User: The target is a translation elongation factor-like protein from a Candidatus Woesearchaeota archaeon.

Target sequence: MDEKELIGVVTHYFDKLGVCIIKLEKDIKIGDKIEFAVQEPFIQEVTSMQVEHKNVNEAKAGQEIGLKSDKQVHENNKVYRA

Starting antibody Fv, numbered sequentially along each chain: VH: QVQLVQSGAEVKKPGASVKVSCKASGYSFRSLEISWVRQAPGQGLEWMGVIAYMYSAEYAQKLQGRVTMTTDTSTSTAYMELRSLRSDDTAVYYCARAYGRTIVVWGQGTTVTVSS VL: DIQMTQSPSSLSASVGDRVTITCRASEDVSNYLSWYQQKPGKAPKLLIYAADNLETGVPSRFSGSGSGTDFTLTISSLQPEDFATYYCQQQYGRDTFGQGTKLEIK

The two are predicted to dock like this:
Amino acid sequence: MDEKELIGVVTHYFDKLGVCIIKLEKDIKIGDKIEFAVQEPFIQEVTSMQVEHKNVNEAKAGQEIGLKSDKQVHENNKVYRA
Amino acid sequence: QVQLVQSGAEVKKPGASVKVSCKASGYSFRSLEISWVRQAPGQGLEWMGVIAYMYSAEYAQKLQGRVTMTTDTSTSTAYMELRSLRSDDTAVYYCARAYGRTIVVWGQGTTVTVSS
Amino acid sequence: DIQMTQSPSSLSASVGDRVTITCRASEDVSNYLSWYQQKPGKAPKLLIYAADNLETGVPSRFSGSGSGTDFTLTISSLQPEDFATYYCQQQYGRDTFGQGTKLEIK
Repeated sequence: MDEKELIGVVTHYFDKLGVCIIKLEKDIKIGDKIEFAVQEPFIQEVTSMQVEHKNVNEAKAGQEIGLKSDKQVHENNKVYRA
Repeated sequence: QVQLVQSGAEVKKPGASVKVSCKASGYSFRSLEISWVRQAPGQGLEWMGVIAYMYSAEYAQKLQGRVTMTTDTSTSTAYMELRSLRSDDTAVYYCARAYGRTIVVWGQGTTVTVSS
Repeated sequence: DIQMTQSPSSLSASVGDRVTITCRASEDVSNYLSWYQQKPGKAPKLLIYAADNLETGVPSRFSGSGSGTDFTLTISSLQPEDFATYYCQQQYGRDTFGQGTKLEIK
């Protein structure tokens, strides 16, 4: 019915920093919209993301990225393209 | 059990740099969040900054521009480099592992002495 | 940054005394406050987290209370091994520590 593109999975959340780590299954770039599949799902735009402690404009499947999430997320939450 | 083992004592001259290492064991590397705290002789604890896995560090305002924190996930090691050393940078430097919002485990400390 | 003010800066007390150390934040930090004990030449040790939770292995004579801006560490019956300096730390914003309270045992 609804087919969502899985782009990655949250592997960790740093609560104080508001930063989540996502292991990517698909490429992503600045400007993409993503949906966090938490208890109350929410969408946000990727306005910044980091790989290895540095800002990047794009990231590839297989990489891990860090970005600030608008709301709290948890390990193993799925992330979809919105 | 989590342990943090720091590199040995350093003696430096003013204007030099120092890089302290902090090797973590007994933990998941994806949950690595290391704070750095220093303590000048006879003084209290001063927070220097924090670095988390994959994400950029946050530094104390007074140290902005002179400090760099990095990690190496392949060796489970965090690093703190302080540049343009002054005599008032003489202190014991601690790495400490935060979990959630709480600092739970402290390294043994690294003494850095800056003298002319 | 959020300023943390501890009182007193130092105190002397006898074994068996009840000791109270306070910590005041310059703004509301909810319950994001920890207490640490530091003995000479040693790294700090966590005693209390989230204002009133006792860390595993810490003796039950230690307790924490408070929320918002005013926090208290209490030692109900002072022991010789409690000679140390105590620090509070807020963890709501960028971490900051109180200036410390040196406890001397008479």

All structures and binding effects here are predicted from modelled interfaces, not measured.

What is the verdict on VH Y53I?

Advisor: Neutral, by prediction. In CDR-H2, Y53 lies against target F14, I21 and E64 and hydrogen-bonds to E64, whereas isoleucine only grazes target F14 and H53. VH M54 also loses some contacts, but VH E33 gains hydrogen bonds to the target backbone at D15 and K16, which may compensate. The starting design remains the running best.

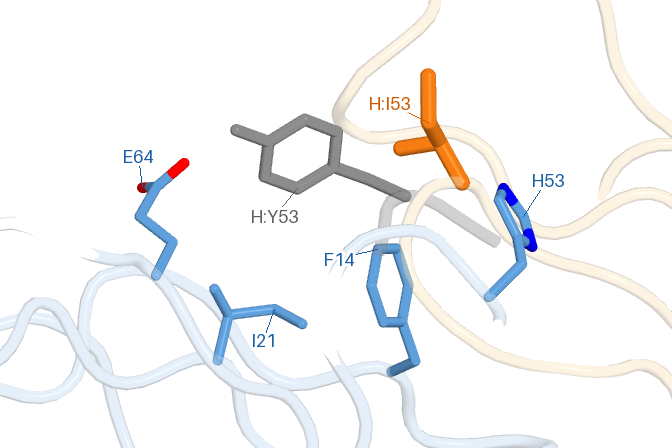
VH Y53I with target F14, I21, H53 and E64, showing the old side chain in gray, the new in orange and the target in blue. These views use one predicted model apiece and draw its polar contacts as dashes; the discussion ignores those that don't recur across predictions.

User: Does VH Y55M reduce affinity for the target?

Advisor: Yes, predicted affinity falls sharply. This CDR-H2 tyrosine rests on target V19, Q50, G66, L67 and K68, and its backbone hydrogen-bonds to target H53. The methionine mutant cannot be placed reliably on the target. A flexible chain probably substitutes poorly for a broad, flat ring.

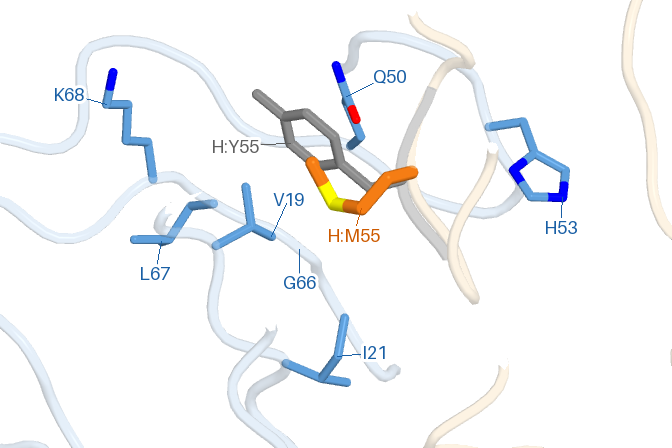
VH Y55M with target V19, I21, Q50, H53, G66, L67 and K68.

User: Briefly, what does VH S31K do to binding?

Advisor: It improves predicted binding. In CDR-H1, serine simply sits against target H12. Lysine keeps that contact, adds a backbone hydrogen bond to H12 and reaches target E75 for a salt bridge, so length and positive charge both appear useful. VH E33 also gains bonds to the target backbone, while VH Y53 and M54 lose some packing. This mutant becomes the running best.

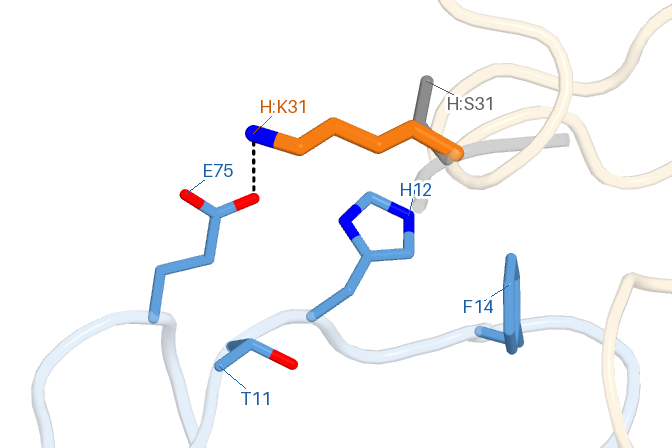
VH S31K with target T11, H12, F14 and E75.

User: Would VH R101F be worth keeping?

Advisor: No, predicted binding declines steeply. Both residues at this CDR-H3 position hydrogen-bond through their backbone to target K16, and phenylalanine adds packing on target D15. Arginine forms a salt bridge with D15 in the starting design, though not in the running best, so a greasy ring may be a poor neighbor for that acid.

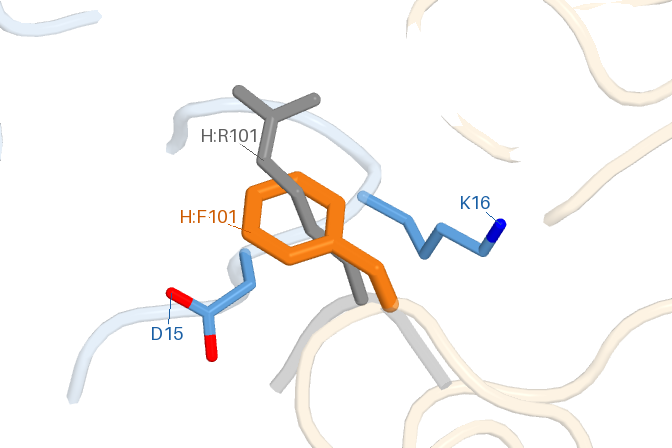
VH R101F with target D15 and K16.

User: What is the verdict on VH L32N?

Advisor: Detrimental in the model. Both leucine and asparagine only brush target F14, so the effect is probably indirect. Next door in CDR-H1, VH E33 loses its hydrogen bonds to the target backbone at D15 and K16, and new polar contacts from VH R101 and VL G93 apparently fail to compensate.

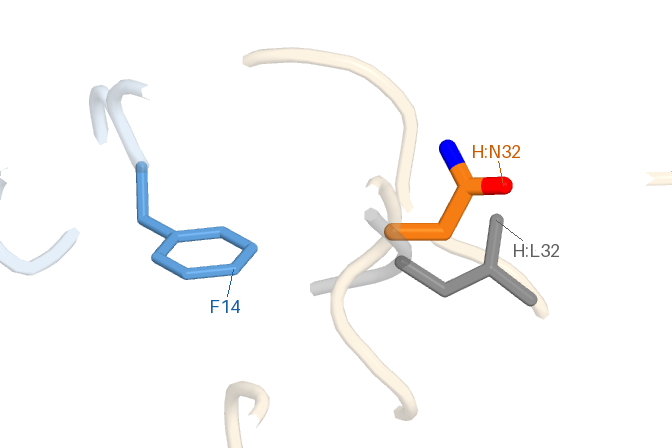
VH L32N with target F14.

User: Does VH V50F reduce affinity?

Advisor: Yes, a large drop is predicted. This CDR-H2 valine nestles against target K16 and L17, while phenylalanine touches only L17. VH K31 loses its hydrogen bond to target H12, and VH E33 loses those to target D15 and K16. The bulky ring may crowd this target loop out of position.

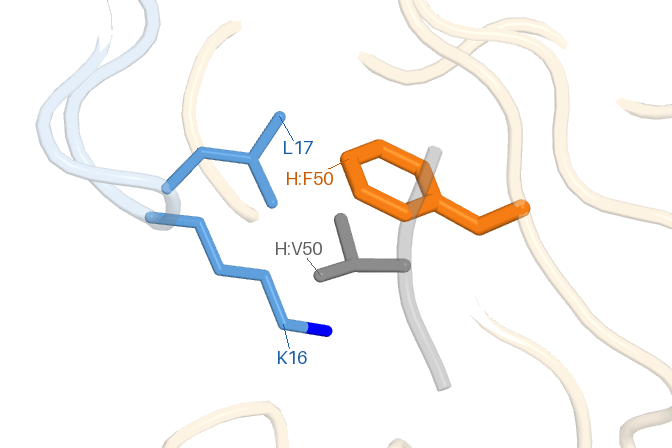
VH V50F with target K16 and L17.

User: Briefly, how does VH Y55Q affect binding?

Advisor: It severely impairs predicted binding. As with methionine, no trustworthy bound arrangement emerges. Glutamine offers hydrogen-bonding groups, but these seem unable to replace a ring spread over target V19, Q50 and G66 to K68.

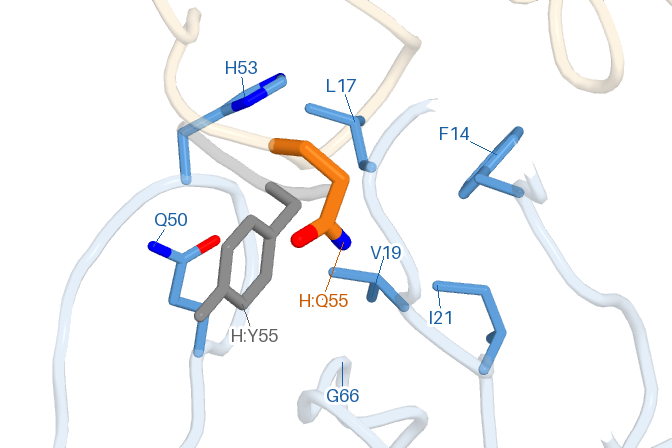
VH Y55Q with target F14, L17, V19, I21, Q50, H53 and G66.

User: Would VL Q91S be worth keeping?

Advisor: Yes, predicted binding improves, and it joins VH S31K in the running best. Glutamine and serine alike make only marginal contact with target K16 from CDR-L3, so the contacts do not explain the gain.

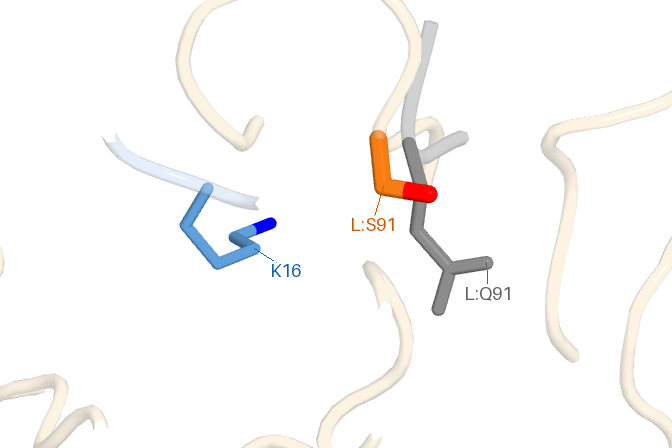
VL Q91S with target K16.

User: What is the verdict on VH Y55F?

Advisor: Detrimental, according to the prediction, though less so than methionine or glutamine. Phenylalanine keeps the packing on target V19, Q50, G66 and K68 and the backbone bond to target H53. The ring thus seems to do much of the work. The hydroxyl apparently matters too, although no lost contact shows why.

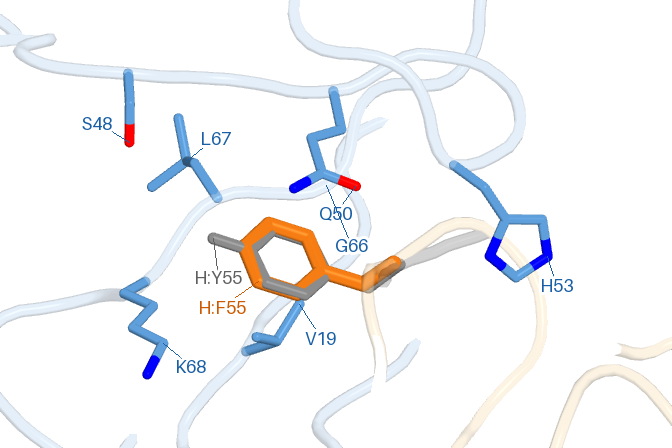
VH Y55F with target V19, S48, Q50, H53, G66, L67 and K68.

User: Does going back with VH K31S reduce affinity?

Advisor: Yes, computed affinity decreases greatly. Serine still touches target H12, but the backbone bond to it and the salt bridge with target E75 disappear. VH E33 also loses its hold on target D15 and K16. This supports the earlier case for lysine.

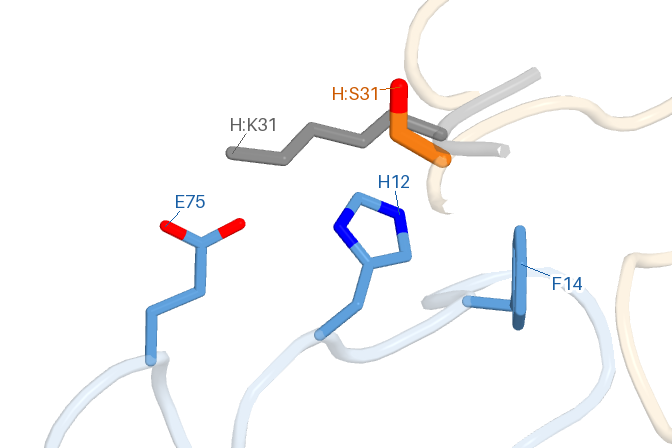
VH K31S with target H12, F14 and E75.

User: Briefly, what about VH K31N?

Advisor: It impairs predicted binding, though less than serine does. Asparagine preserves both the packing and the backbone bond at target H12 but lacks the salt bridge to target E75. That suggests both partners contribute, although VH Y53 and M54 also shed contacts in this mutant.

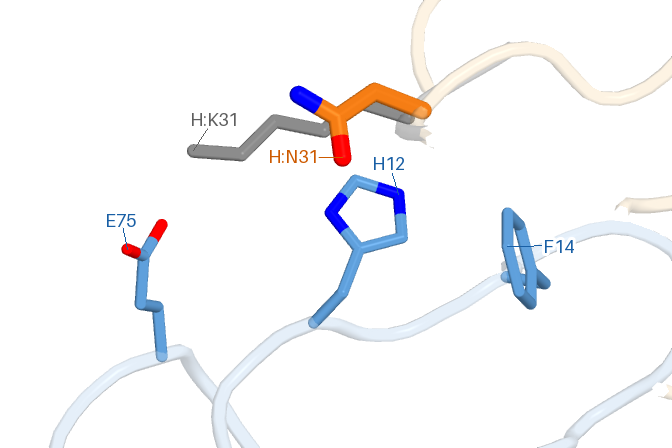
VH K31N with target H12, F14 and E75.

User: Would VH Y55I be worth keeping?

Advisor: No, modelled binding declines heavily. Isoleucine retains target V19, G66 and the backbone bond to target H53, but trades target Q50 and K68 for F14, L17 and I21. These new hydrophobic contacts seem no substitute for the surface that tyrosine covers.

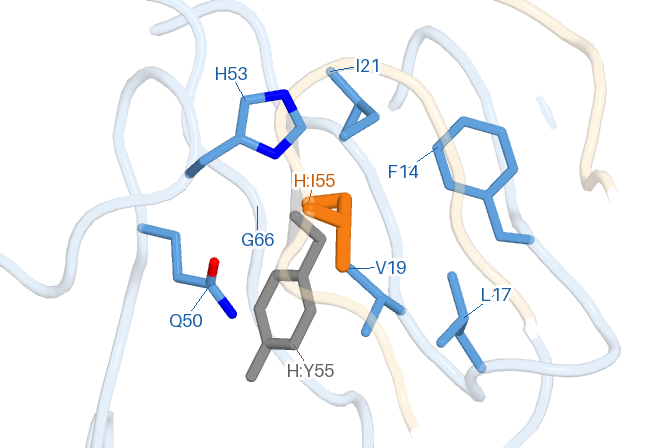
VH Y55I with target F14, L17, V19, I21, Q50, H53 and G66.

User: What is the verdict on VH E33Y?

Advisor: Strongly detrimental, by prediction. This CDR-H1 glutamate packs against target F14 and K16 and hydrogen-bonds to the target backbone at D15, K16 and L17. With tyrosine, the model settles on no credible complex. A carboxylate is well suited to gathering a loop's backbone NH groups, which a bulky phenol probably cannot do.

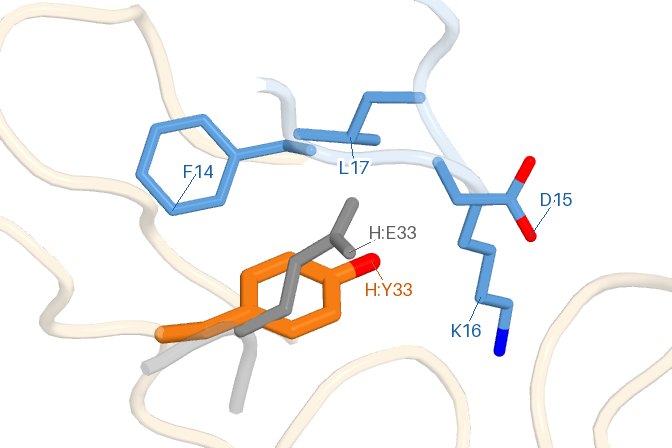
VH E33Y with target F14, D15, K16 and L17.

User: Does VH A52N reduce affinity?

Advisor: No, predicted affinity rises substantially. Asparagine keeps alanine's contact with target F14 and adds a backbone hydrogen bond to target H53. VH Y53 gains its own backbone bond to H53 and packing on target F14 and I21, while VH Y55 and framework T71 give up their bonds to H53. CDR-H2 seems to settle into a better fit. This edit joins VH S31K and VL Q91S in the running best.

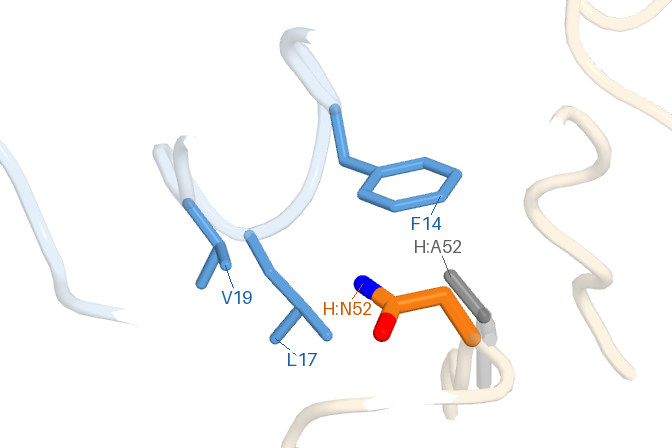
VH A52N with target F14, L17 and V19.

User: Briefly, what does VH Y55H do to binding?

Advisor: It badly impairs predicted binding, leaving the mutant's placement uncertain. In the running best, tyrosine covers its usual patch and now also hydrogen-bonds to target S48. Histidine is aromatic, but probably too small and polar to do the same job.

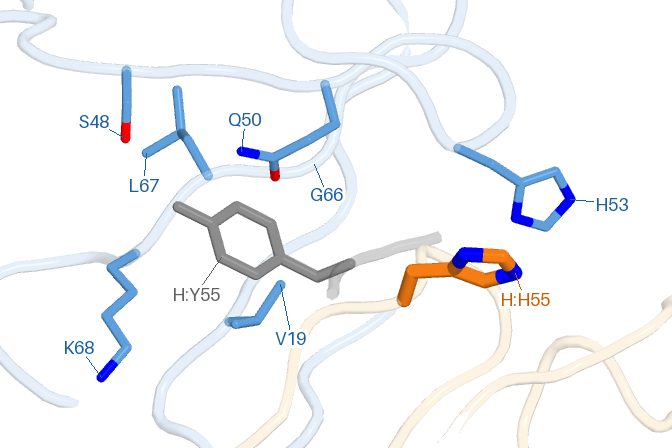
VH Y55H with target V19, S48, Q50, H53, G66, L67 and K68.

User: Would VH Y53F be worth keeping?

Advisor: Not especially, since predicted binding barely changes, and the running best stays. Phenylalanine reproduces the packing on target F14 and I21 and the backbone bond to target H53. The tyrosine no longer bonds to target E64 here, so its hydroxyl looks dispensable.

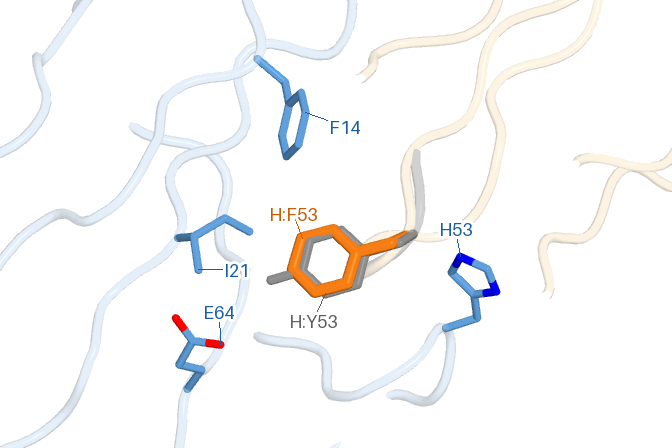
VH Y53F with target F14, I21, H53 and E64.

User: What is the verdict on VH A98L?

Advisor: Neutral in the model, so the running best keeps alanine. Either residue leans on target K16 from CDR-H3. VH R101 gains a salt bridge with target D15 while VH E33 loses some bonds to the target backbone, changes that may roughly cancel.

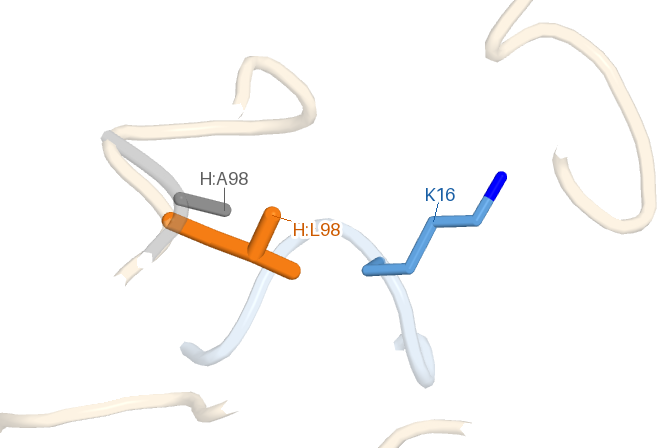
VH A98L with target K16.

User: Does VH L32F reduce affinity?

Advisor: Yes, computed affinity decreases. Phenylalanine, like leucine, hardly reaches target F14. Elsewhere, VH E33 loses its bond to target D15, and VH M54 and A98 lose contact with target E52 and K16, respectively. With both a polar and a larger replacement faring worse, leucine may help shape CDR-H1.

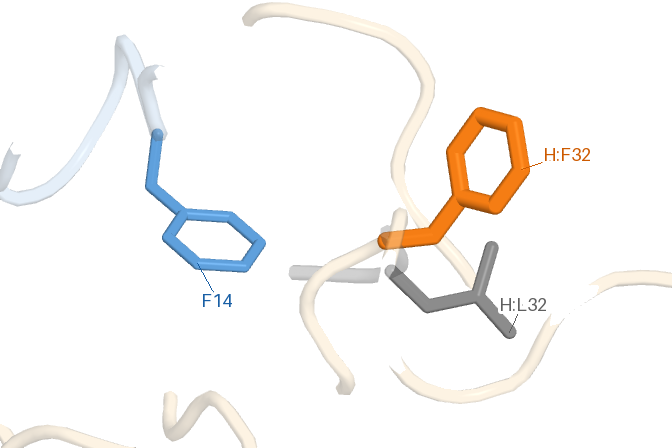
VH L32F with target F14.

User: Which design is best overall?

Advisor: The one carrying VH S31K + VH A52N + VL Q91S. It is predicted to bind far better than the start, and its interface is modelled with confidence.

Its sequence is: VH: QVQLVQSGAEVKKPGASVKVSCKASGYSFRKLEISWVRQAPGQGLEWMGVINYMYSAEYAQKLQGRVTMTTDTSTSTAYMELRSLRSDDTAVYYCARAYGRTIVVWGQGTTVTVSS VL: DIQMTQSPSSLSASVGDRVTITCRASEDVSNYLSWYQQKPGKAPKLLIYAADNLETGVPSRFSGSGSGTDFTLTISSLQPEDFATYYCQQSYGRDTFGQGTKLEIK

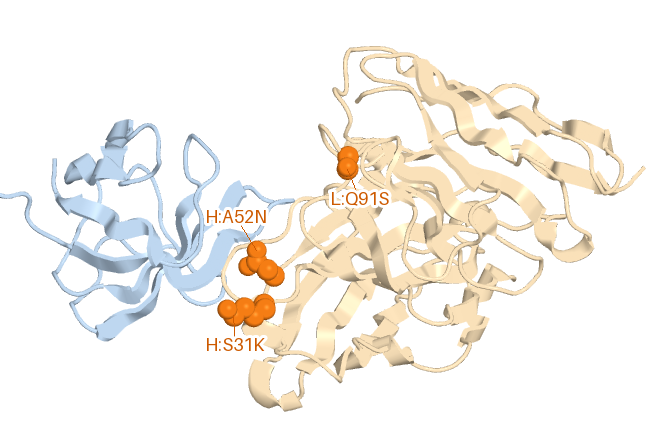
The whole final complex, with the target pale blue, the binder pale orange and side chains that differ from the start as orange spheres.

User: What does this target want from a binder?

Advisor: The predictions favor a CDR-H2 fitted closely to the target's strands and the loop around its H53. Tyrosine at VH 55, covering target V19, Q50 and G66 to K68, beats every replacement tried. Asparagine is preferred to alanine at VH 52, beside target F14. VH M54, never edited, packs on target I21, V51, E52, E64 and I65 and pairs with the target backbone. VH 53 is more forgiving, tolerating isoleucine or phenylalanine in the designs where each appears.

Around the target's D15 to L17 loop, they favor glutamate at VH 33 for backbone hydrogen bonds, compact valine at VH 50 and arginine at VH 101, with VL D95 forming a salt bridge to target K16. VH 98 accepts alanine or leucine. Lysine at VH 31 engages both target H12 and E75. Leucine at VH 32 and serine at VL 91 are favored despite little direct contact.

The edits to avoid, by these predictions, are those that replace VH Y55 or L32, swap VH K31 for a short neutral residue, or put an aromatic ring at VH 33, 50 or 101.